The binder, a nanobody, covered a face of an archaeal Toprim domain-containing protein where helices and loops flank a strand, mixing hydrophobic side chains with charged ones. None of these nanobodies was made or assayed, so all structures and outcomes are predictions.

Target sequence: MGHSNRSFPSNDRELLEAIDGWIEDVNMLDEGTVILVEGMKDTTALRTLGVVHPIVEVNKGRNMFDLVSDLRSEGCVNLVILTDWDRTGGIIASRIRKACSRLGVDYDLDRRRELSFLVGKWISCVESLPVFISHLDR

Starting binder: QVQLQESGGGLVQPGGSLRLSCAASGSTVGTNSVGWYRQAPGKQREPVAISDPGLPPTYAEPVKGRFTISRDNAQNKVYLQMNSLKPEDTAVYYCWLLDLETLKLSWGQGTQVTVSS

Co-folded model of the target and the binder:
């Protein structure tokens, strides 16, 4: 039997606590954090959950290099990538990461990885998170 | 070029109220994300309130129920109404605007709020 550094929540209450912890961790990120999501429904979901950092919605067809370059010109700082954890969202995340690397902009993929670990069996995007939580917290 | 200018800060007793104002030029408040950050002495700048176009405002936990962000699209201004002020609200308050078309994030110069007996 393998051993892990981290145990998965064993019931709905522990899962809710883990999700709440994730929200708190996001809000404790330093100033100059900007969150990148795919669309307005993701923004709405994060705001419903109490996330207070600036959010930028990536546009389909927009060059990710140009998007990151524009954000860098503001002295920004740290890009938290929260695209969908499905195939398309992963491609977008990889493009953003590559642009950040080329332009010397810090990025955070850990928040996305952590959230997908917690809820990826059931949902593939932050858009779905408030409804998912409401079903857990019956 | 986007410019933001805050006003309305000052000295107030605990339990008092202040209304901060932020006048924007070079970008449109009504179609962009706006908000307030604050920085207490020796601390990192922290978010206070955010208003996204078409969505209800979102508040940081320490200010929920006491502070209200609002917009006046006709005058191109953002406000922060601060009620039931506490000494821990003492900080420089910064208005910000994220232009959703250009992705430029702009900050004001800040206005000092001091809550003291």
């Amino acid at each position: 039997m393998g051993h892990s550094n981290r145990s998965f929540p064993s019931n709905d209450r522990e899962l809710l606590e883990a999700i709440d912890g994730w929200i708190e961790d996001v809000n404790m990120l330093d100033e100059g954090t900007v969150i990148l999501v795919e669309g307005m429904k993701d923004t709405t979901a994060l705001r419903t959950l109490g996330v207070v950092h600036p959010i930028v919605e990536v546009n389909k067809g927009r060059n990710m290099f140009d998007l990151v370059s524009d954000l860098r010109s503001e002295g920004c700082v740290n890009l938290v990538i929260l695209t969908d954890w499905d195939r398309t969202g992963g491609i977008i995340a990889s493009r953003i990461r590559k642009a950040c690397s080329r332009l010397g902009v810090d990025y955070d993929l850990d928040r996305r990885r952590e959230l997908s670990f917690l809820v990826g069996k059931w949902i593939s995007c932050v858009e779905s998170l408030p409804v998912f939580i409401s079903h857990l917290d019956r | 070029q986007v410019q933001l200018q805050e006003s309305g800060g000052g000295l107030v007793q605990p339990g008092g109220s202040l209304r901060l104002s932020c006048a924007a030029s070079g970008s449109t408040v009504g179609t962009n994300s706006v908000g307030w950050y604050r920085q207490a002495p020796g601390k990192q700048r922290e978010p206070v309130a955010i208003s996204d176009p078409g969505l209800p405002p979102t508040y940081a936990e320490p200010v929920k129920g006491r502070f209200t962000i609002s917009r006046d699209n006709a005058q191109n201004k953002v406000y922060l109404q601060m009620n039931s002020l506490k000494p821990e609200d003492t900080a420089v308050y910064y208005c910000w605007l994220l232009d959703l078309e250009t992705l430029k994030l702009s900050w004001g110069q800040g206005t000092q709020v001091t809550v003291s007996s």

Numbering is sequential along each chain rather than by an antibody scheme. Initially, the binder's framework met target Asp30 and Glu31, its CDR2 loop lay around target Arg47, and CDR3 reached from target Pro54 to Glu74.

## Candidate 1

Asp52→Trp and Leu55→Ser altered CDR2, where Asp52 formed a salt bridge with target Arg47 and Leu55 rested on target Thr44. The edits greatly weakened predicted binding. No reliable pose emerged, plausibly because a charge pair and a hydrophobic contact went together.

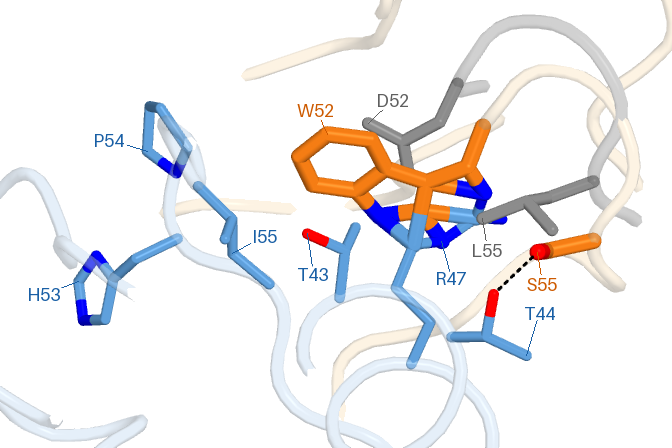
Asp52→Trp and Leu55→Ser near target Thr44 and Arg47, with old side chains gray, new ones orange and target residues blue. The close-ups each come from a single predicted structure, whose polar contacts are dashed; the text goes by what most predictions agree on, which may be fewer bonds.

## Candidate 2

Leu98→Val and Leu105→His changed CDR3 leucines that grazed target Pro54–Val56 and Glu74, respectively. Predicted affinity fell far below the best design so far, still the starting binder. The placement became uncertain, which such light contacts did not readily explain.

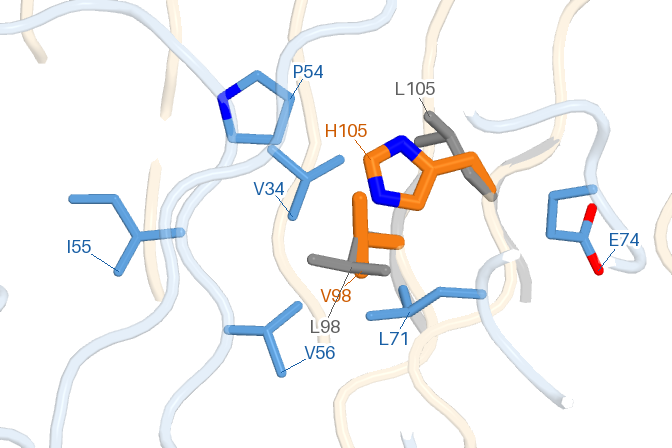
Leu98→Val and Leu105→His overlaid on the earlier pose, near target Pro54, Val56 and Glu74.

## Candidate 3

Leu55→Ile replaced the contact with target Thr44, and Lys104→Arg the CDR3 salt bridge partner of target Glu74. The pair made the nanobody bind worse in the model. Arg104 kept the bridge, Ile55 added target Thr43 and Arg47, and binder Thr58 hydrogen-bonded to Arg47's backbone, but binder Leu103 left target Asp70. These contacts gave no clear cause.

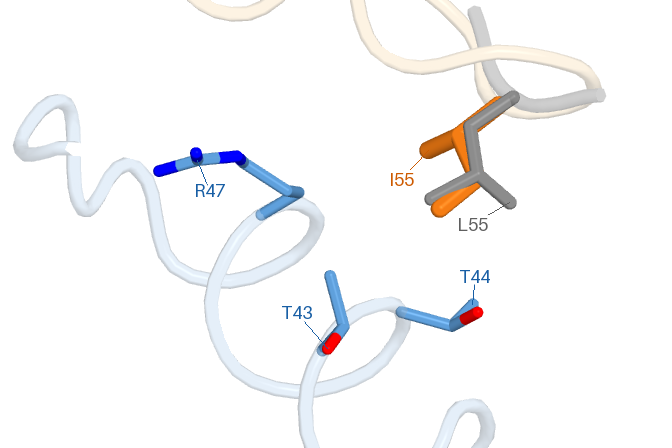
Leu55→Ile beside target Thr43, Thr44 and Arg47.

## Candidate 4

Thr58→Asn changed a CDR2 residue lying against target Arg47, Gly50 and Val52, while Thr102→Leu changed one brushing target Asp70. Together they sharply weakened predicted binding. No dependable pose remained; the more polar asparagine may have fitted threonine's niche poorly.

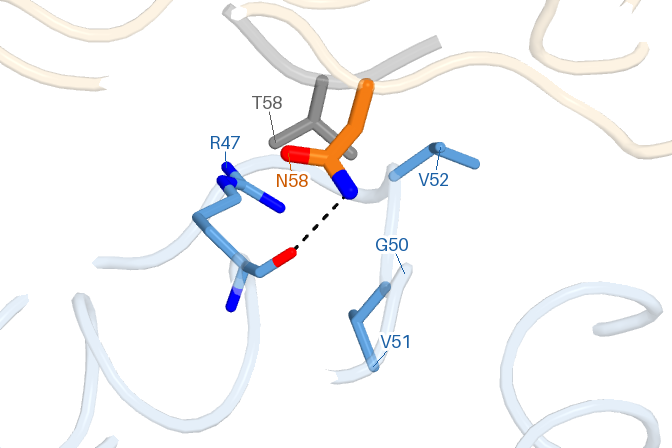
Thr58→Asn near target Arg47, Gly50 and Val52.

## Candidate 5

Tyr59→Asn and Leu98→Thr replaced residues lightly touching target Val52 and Pro54–Val56, respectively. Computed affinity dropped steeply relative to the best design so far. The complex was poorly defined, perhaps because smaller, polar side chains covered these hydrophobic spots less well.

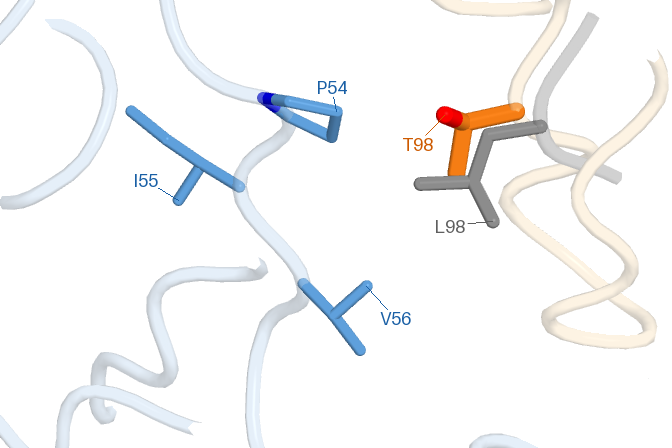
Leu98→Thr beside target Pro54, Ile55 and Val56.

## Candidate 6

Asp52→Ala removed the charge paired with target Arg47, and Leu105→Ala trimmed a residue skimming target Glu74. The nanobody was predicted to bind much worse. It found no convincing pose, and the missing salt bridge was again a possible cause.

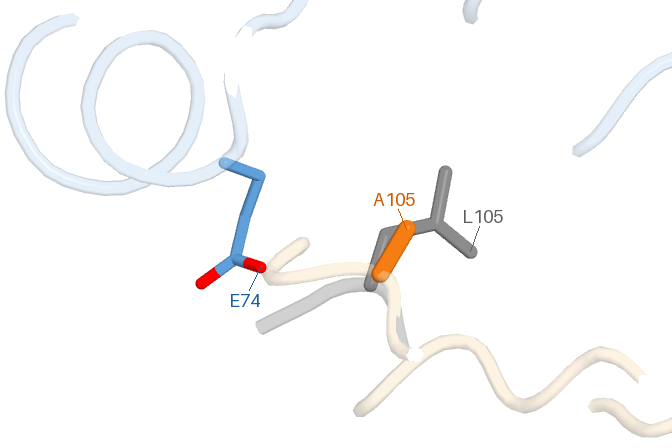
Leu105→Ala overlaid on the earlier pose, near target Glu74.

## Candidate 7

Leu103→Asp changed a CDR3 residue nestled among target Val56, Arg62, Leu67 and Asp70, while Lys104→Leu replaced the partner of target Glu74. The edits severely weakened modelled binding, leaving no trustworthy pose. Placing an acid by hydrophobic residues and Asp70, while deleting a salt bridge, probably suited this patch badly.

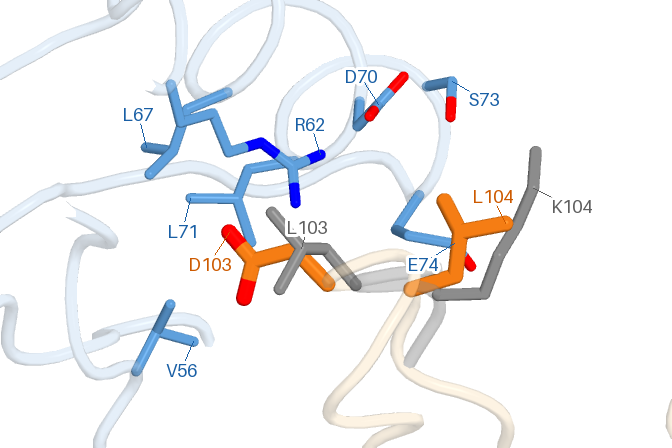
Leu103→Asp and Lys104→Leu overlaid on the earlier pose, near target Leu67, Asp70 and Glu74.

## Candidate 8

Ser33→Thr altered a CDR1 residue without steady target contact, and Tyr59→Phe took the hydroxyl from a ring grazing target Val52. Predicted affinity increased over the best design so far, and both edits were carried forward. Neither position changed its contacts, so the gain had no evident explanation.

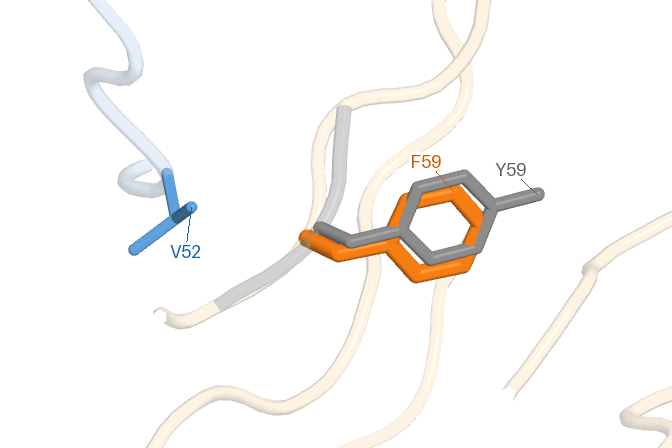
Tyr59→Phe beside target Val52.

## Candidate 9

Ile50→Met changed a CDR2 residue packed against target Arg47, Val52 and His53, while Leu103→Pro changed the leucine in the patch around target Val56, Leu67 and Leu71. The pair made the nanobody bind far worse in the model. Its position was unresolved; proline may have distorted CDR3, or methionine loosened CDR2's fit.

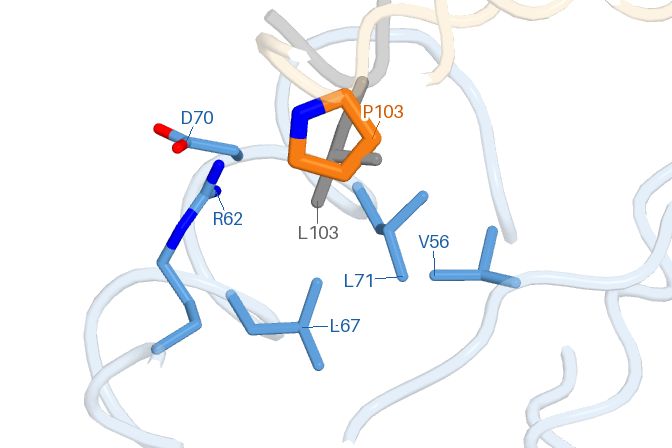
Leu103→Pro near target Val56, Leu67 and Leu71.

## Candidate 10

Ile50→Lys and Leu103→Ile revisited those contacts around target Val52 and Leu67. The edits left predicted binding about level and were not kept. The nanobody had moved, however: Lys50 formed a salt bridge with target Asp110, close to the like-charged Arg113, and Ile103 lay on target Gly90, Ala93, Ser94 and Leu109. The tie therefore did not show that the original site tolerated either edit.

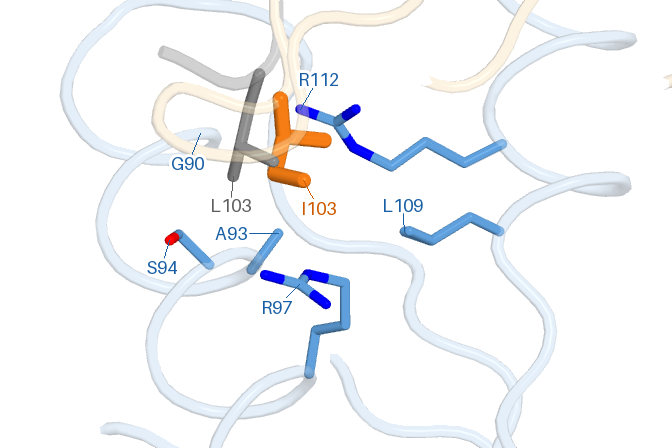
Leu103→Ile with both binders overlaid, near target Ala93, Ser94 and Leu109.

## Candidate 11

Trp96→Leu shrank a CDR3 residue resting on target Pro54, and Leu103→Arg added charge at the patch around target Leu67. Computed affinity rose relative to the best design so far, and both edits were retained.

Leu96 only brushed Pro54, while Arg103 still packed against target Val56 and Leu67 despite nearby target Arg62. Binder Tyr37 and Pro47 gained contact with target His53, Tyr37 through a hydrogen bond. Binder Arg45 lost a salt bridge to target Glu31, and binder Glu101 a hydrogen bond to Arg62. Possibly the smaller residue 96 let the framework settle closer while arginine's long stem stood in for leucine.

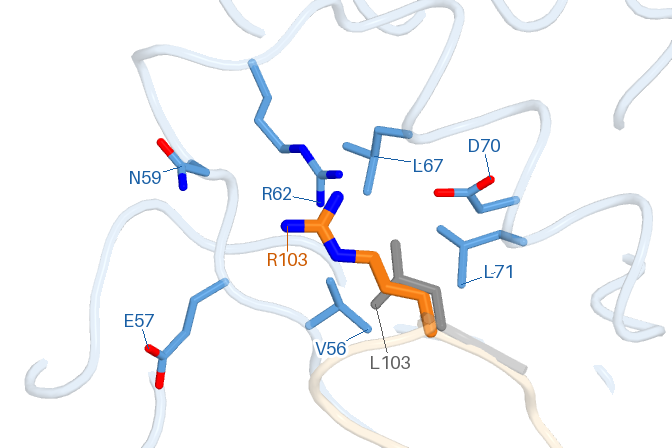
Leu103→Arg near target Val56, Arg62 and Leu67.

## Candidate 12

Asp52→Glu lengthened the partner of target Arg47, and Leu96→Trp restored the ring beside target Pro54. The nanobody was expected to bind far worse. It shifted to another pose, with Glu52 bridging target Arg112 and Arg113 and Trp96 lacking steady contact. Keeping the charge had not sufficed, though either edit could have caused the move.

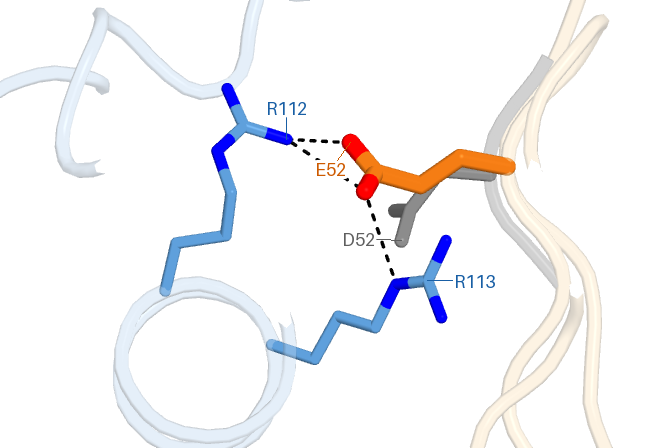
Asp52→Glu with both binders overlaid, near target Arg112 and Arg113.

## Candidate 13

Ile50→Ala shortened the residue against target Arg47, Val52 and Pro54, while Leu105→Phe enlarged one grazing target Val34, Pro54 and Glu74. The edits greatly weakened predicted binding. No pose was credible; alanine may have left a gap, or the ring crowded CDR3.

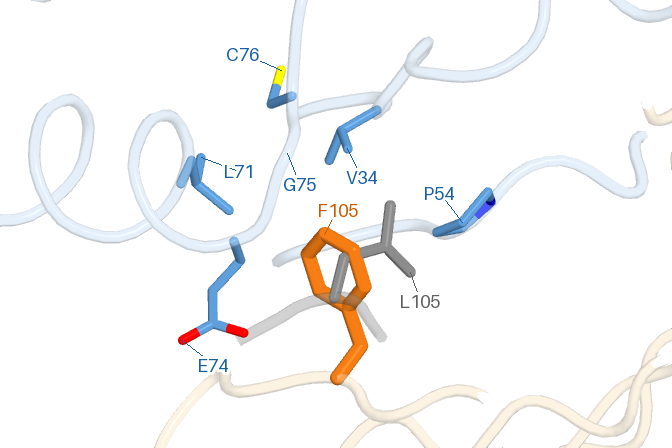
Leu105→Phe near target Val34, Pro54 and Glu74.

## Candidate 14

Thr58→Ser changed a residue that now touched target Gly50 and hydrogen-bonded to target Arg47's backbone, and Leu105→Phe again enlarged the light contact near target Pro54. Predicted affinity decreased sharply against the best design so far.

Ser58 kept the hydrogen bond but lost Gly50. Phe105 packed against target Val34, Pro54 and Glu74, and binder Arg45 regained its salt bridge. Binder Tyr37, however, lost target Glu31 and His53, suggesting that the local gains came at the framework's expense.

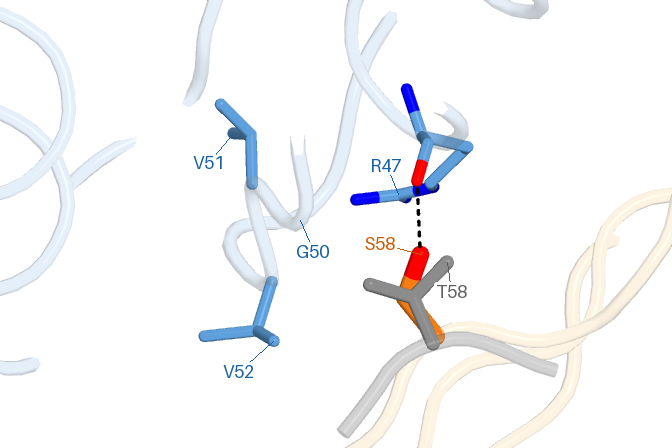
Thr58→Ser near target Arg47 and Gly50.

## Candidate 15

Ile50→Phe put a ring at the contact with target Arg47, Val52 and Pro54, while Glu101→Arg reversed a CDR3 charge with no steady target partner. The pair made the nanobody bind much worse in the model. No stable placement appeared, perhaps because phenylalanine was too bulky there.

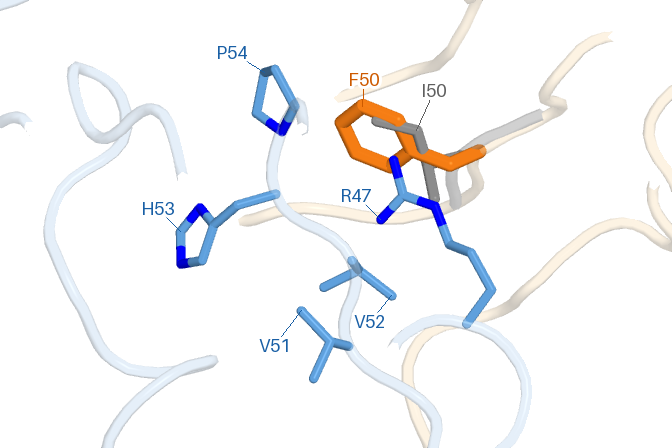
Ile50→Phe near target Arg47, Val52 and Pro54.

## Candidate 16

Thr102→Asp altered the residue brushing target Asp70, and Lys104→Arg the partner of target Glu74. The edits strengthened predicted binding and were kept.

Asp102 remained peripheral. Arg104 held the salt bridge and added a hydrogen bond to target Ser73, as its broad guanidinium group allows. Binder Arg103 gained a backbone hydrogen bond with target Leu71, and binder Leu105 settled onto target Pro54. CDR3 seemed better seated, but Arg104 had also appeared in the weaker candidate 3, so it could not take sole credit.

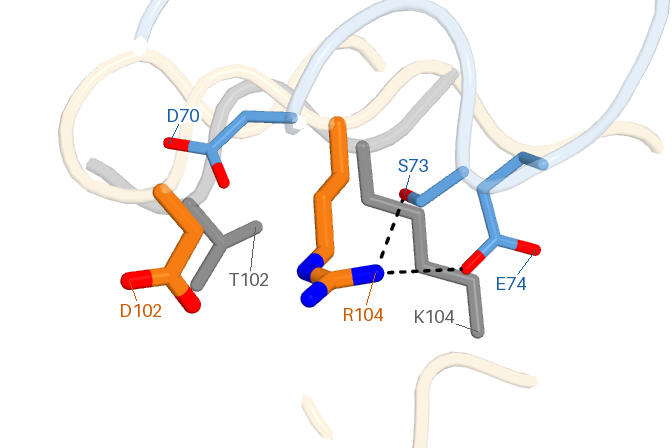
Thr102→Asp and Lys104→Arg near target Asp70, Ser73 and Glu74.

## What the predictions favored

Candidate 16 was the best overall, with a confidently modelled interface and far stronger predicted binding than the start. It carried Ser33→Thr, Tyr59→Phe, Trp96→Leu, Thr102→Asp, Leu103→Arg and Lys104→Arg.

Final binder: QVQLQESGGGLVQPGGSLRLSCAASGSTVGTNTVGWYRQAPGKQREPVAISDPGLPPTFAEPVKGRFTISRDNAQNKVYLQMNSLKPEDTAVYYCLLLDLEDRRLSWGQGTQVTVSS

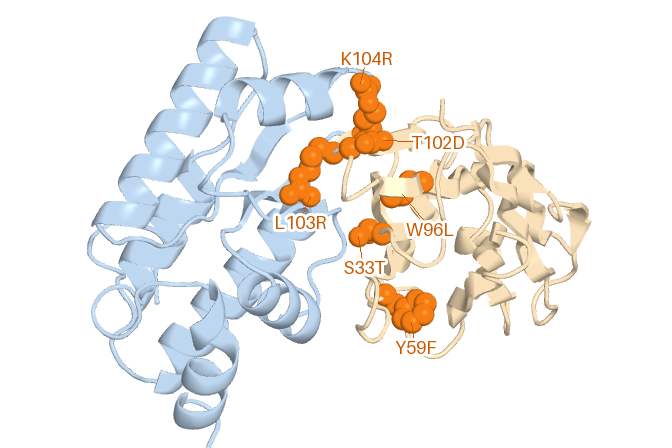
The final complex, with the target pale blue, the binder pale orange and side chains differing from the start as orange spheres.

Because edits came in pairs, individual preferences remained inferences. In CDR2, the predictions favored a medium-sized hydrophobic Ile50 against target Val52 and Pro54, a short acidic Asp52 opposite target Arg47, Leu55 on target Thr44, and a compact Thr58 by target Gly50.

In CDR3, they favored leucines at 98 and 105 over target Val56 and Pro54, a long side chain such as Arg103 reaching target Leu67 and the Glu57 backbone, and a positive residue at 104 facing target Ser73 and Glu74. Binder Tyr37, Gln44, Arg45, Pro47 and Trp107 completed the interface around target Asp30, Glu31 and His53.

Designs fared poorly when they replaced Asp52, lost the charge at 104, put aspartate or proline at 103, resized Ile50 or replaced Leu98 or Leu105. Extra local contacts were no guarantee of better predicted binding, particularly when the framework lost its hold on the target.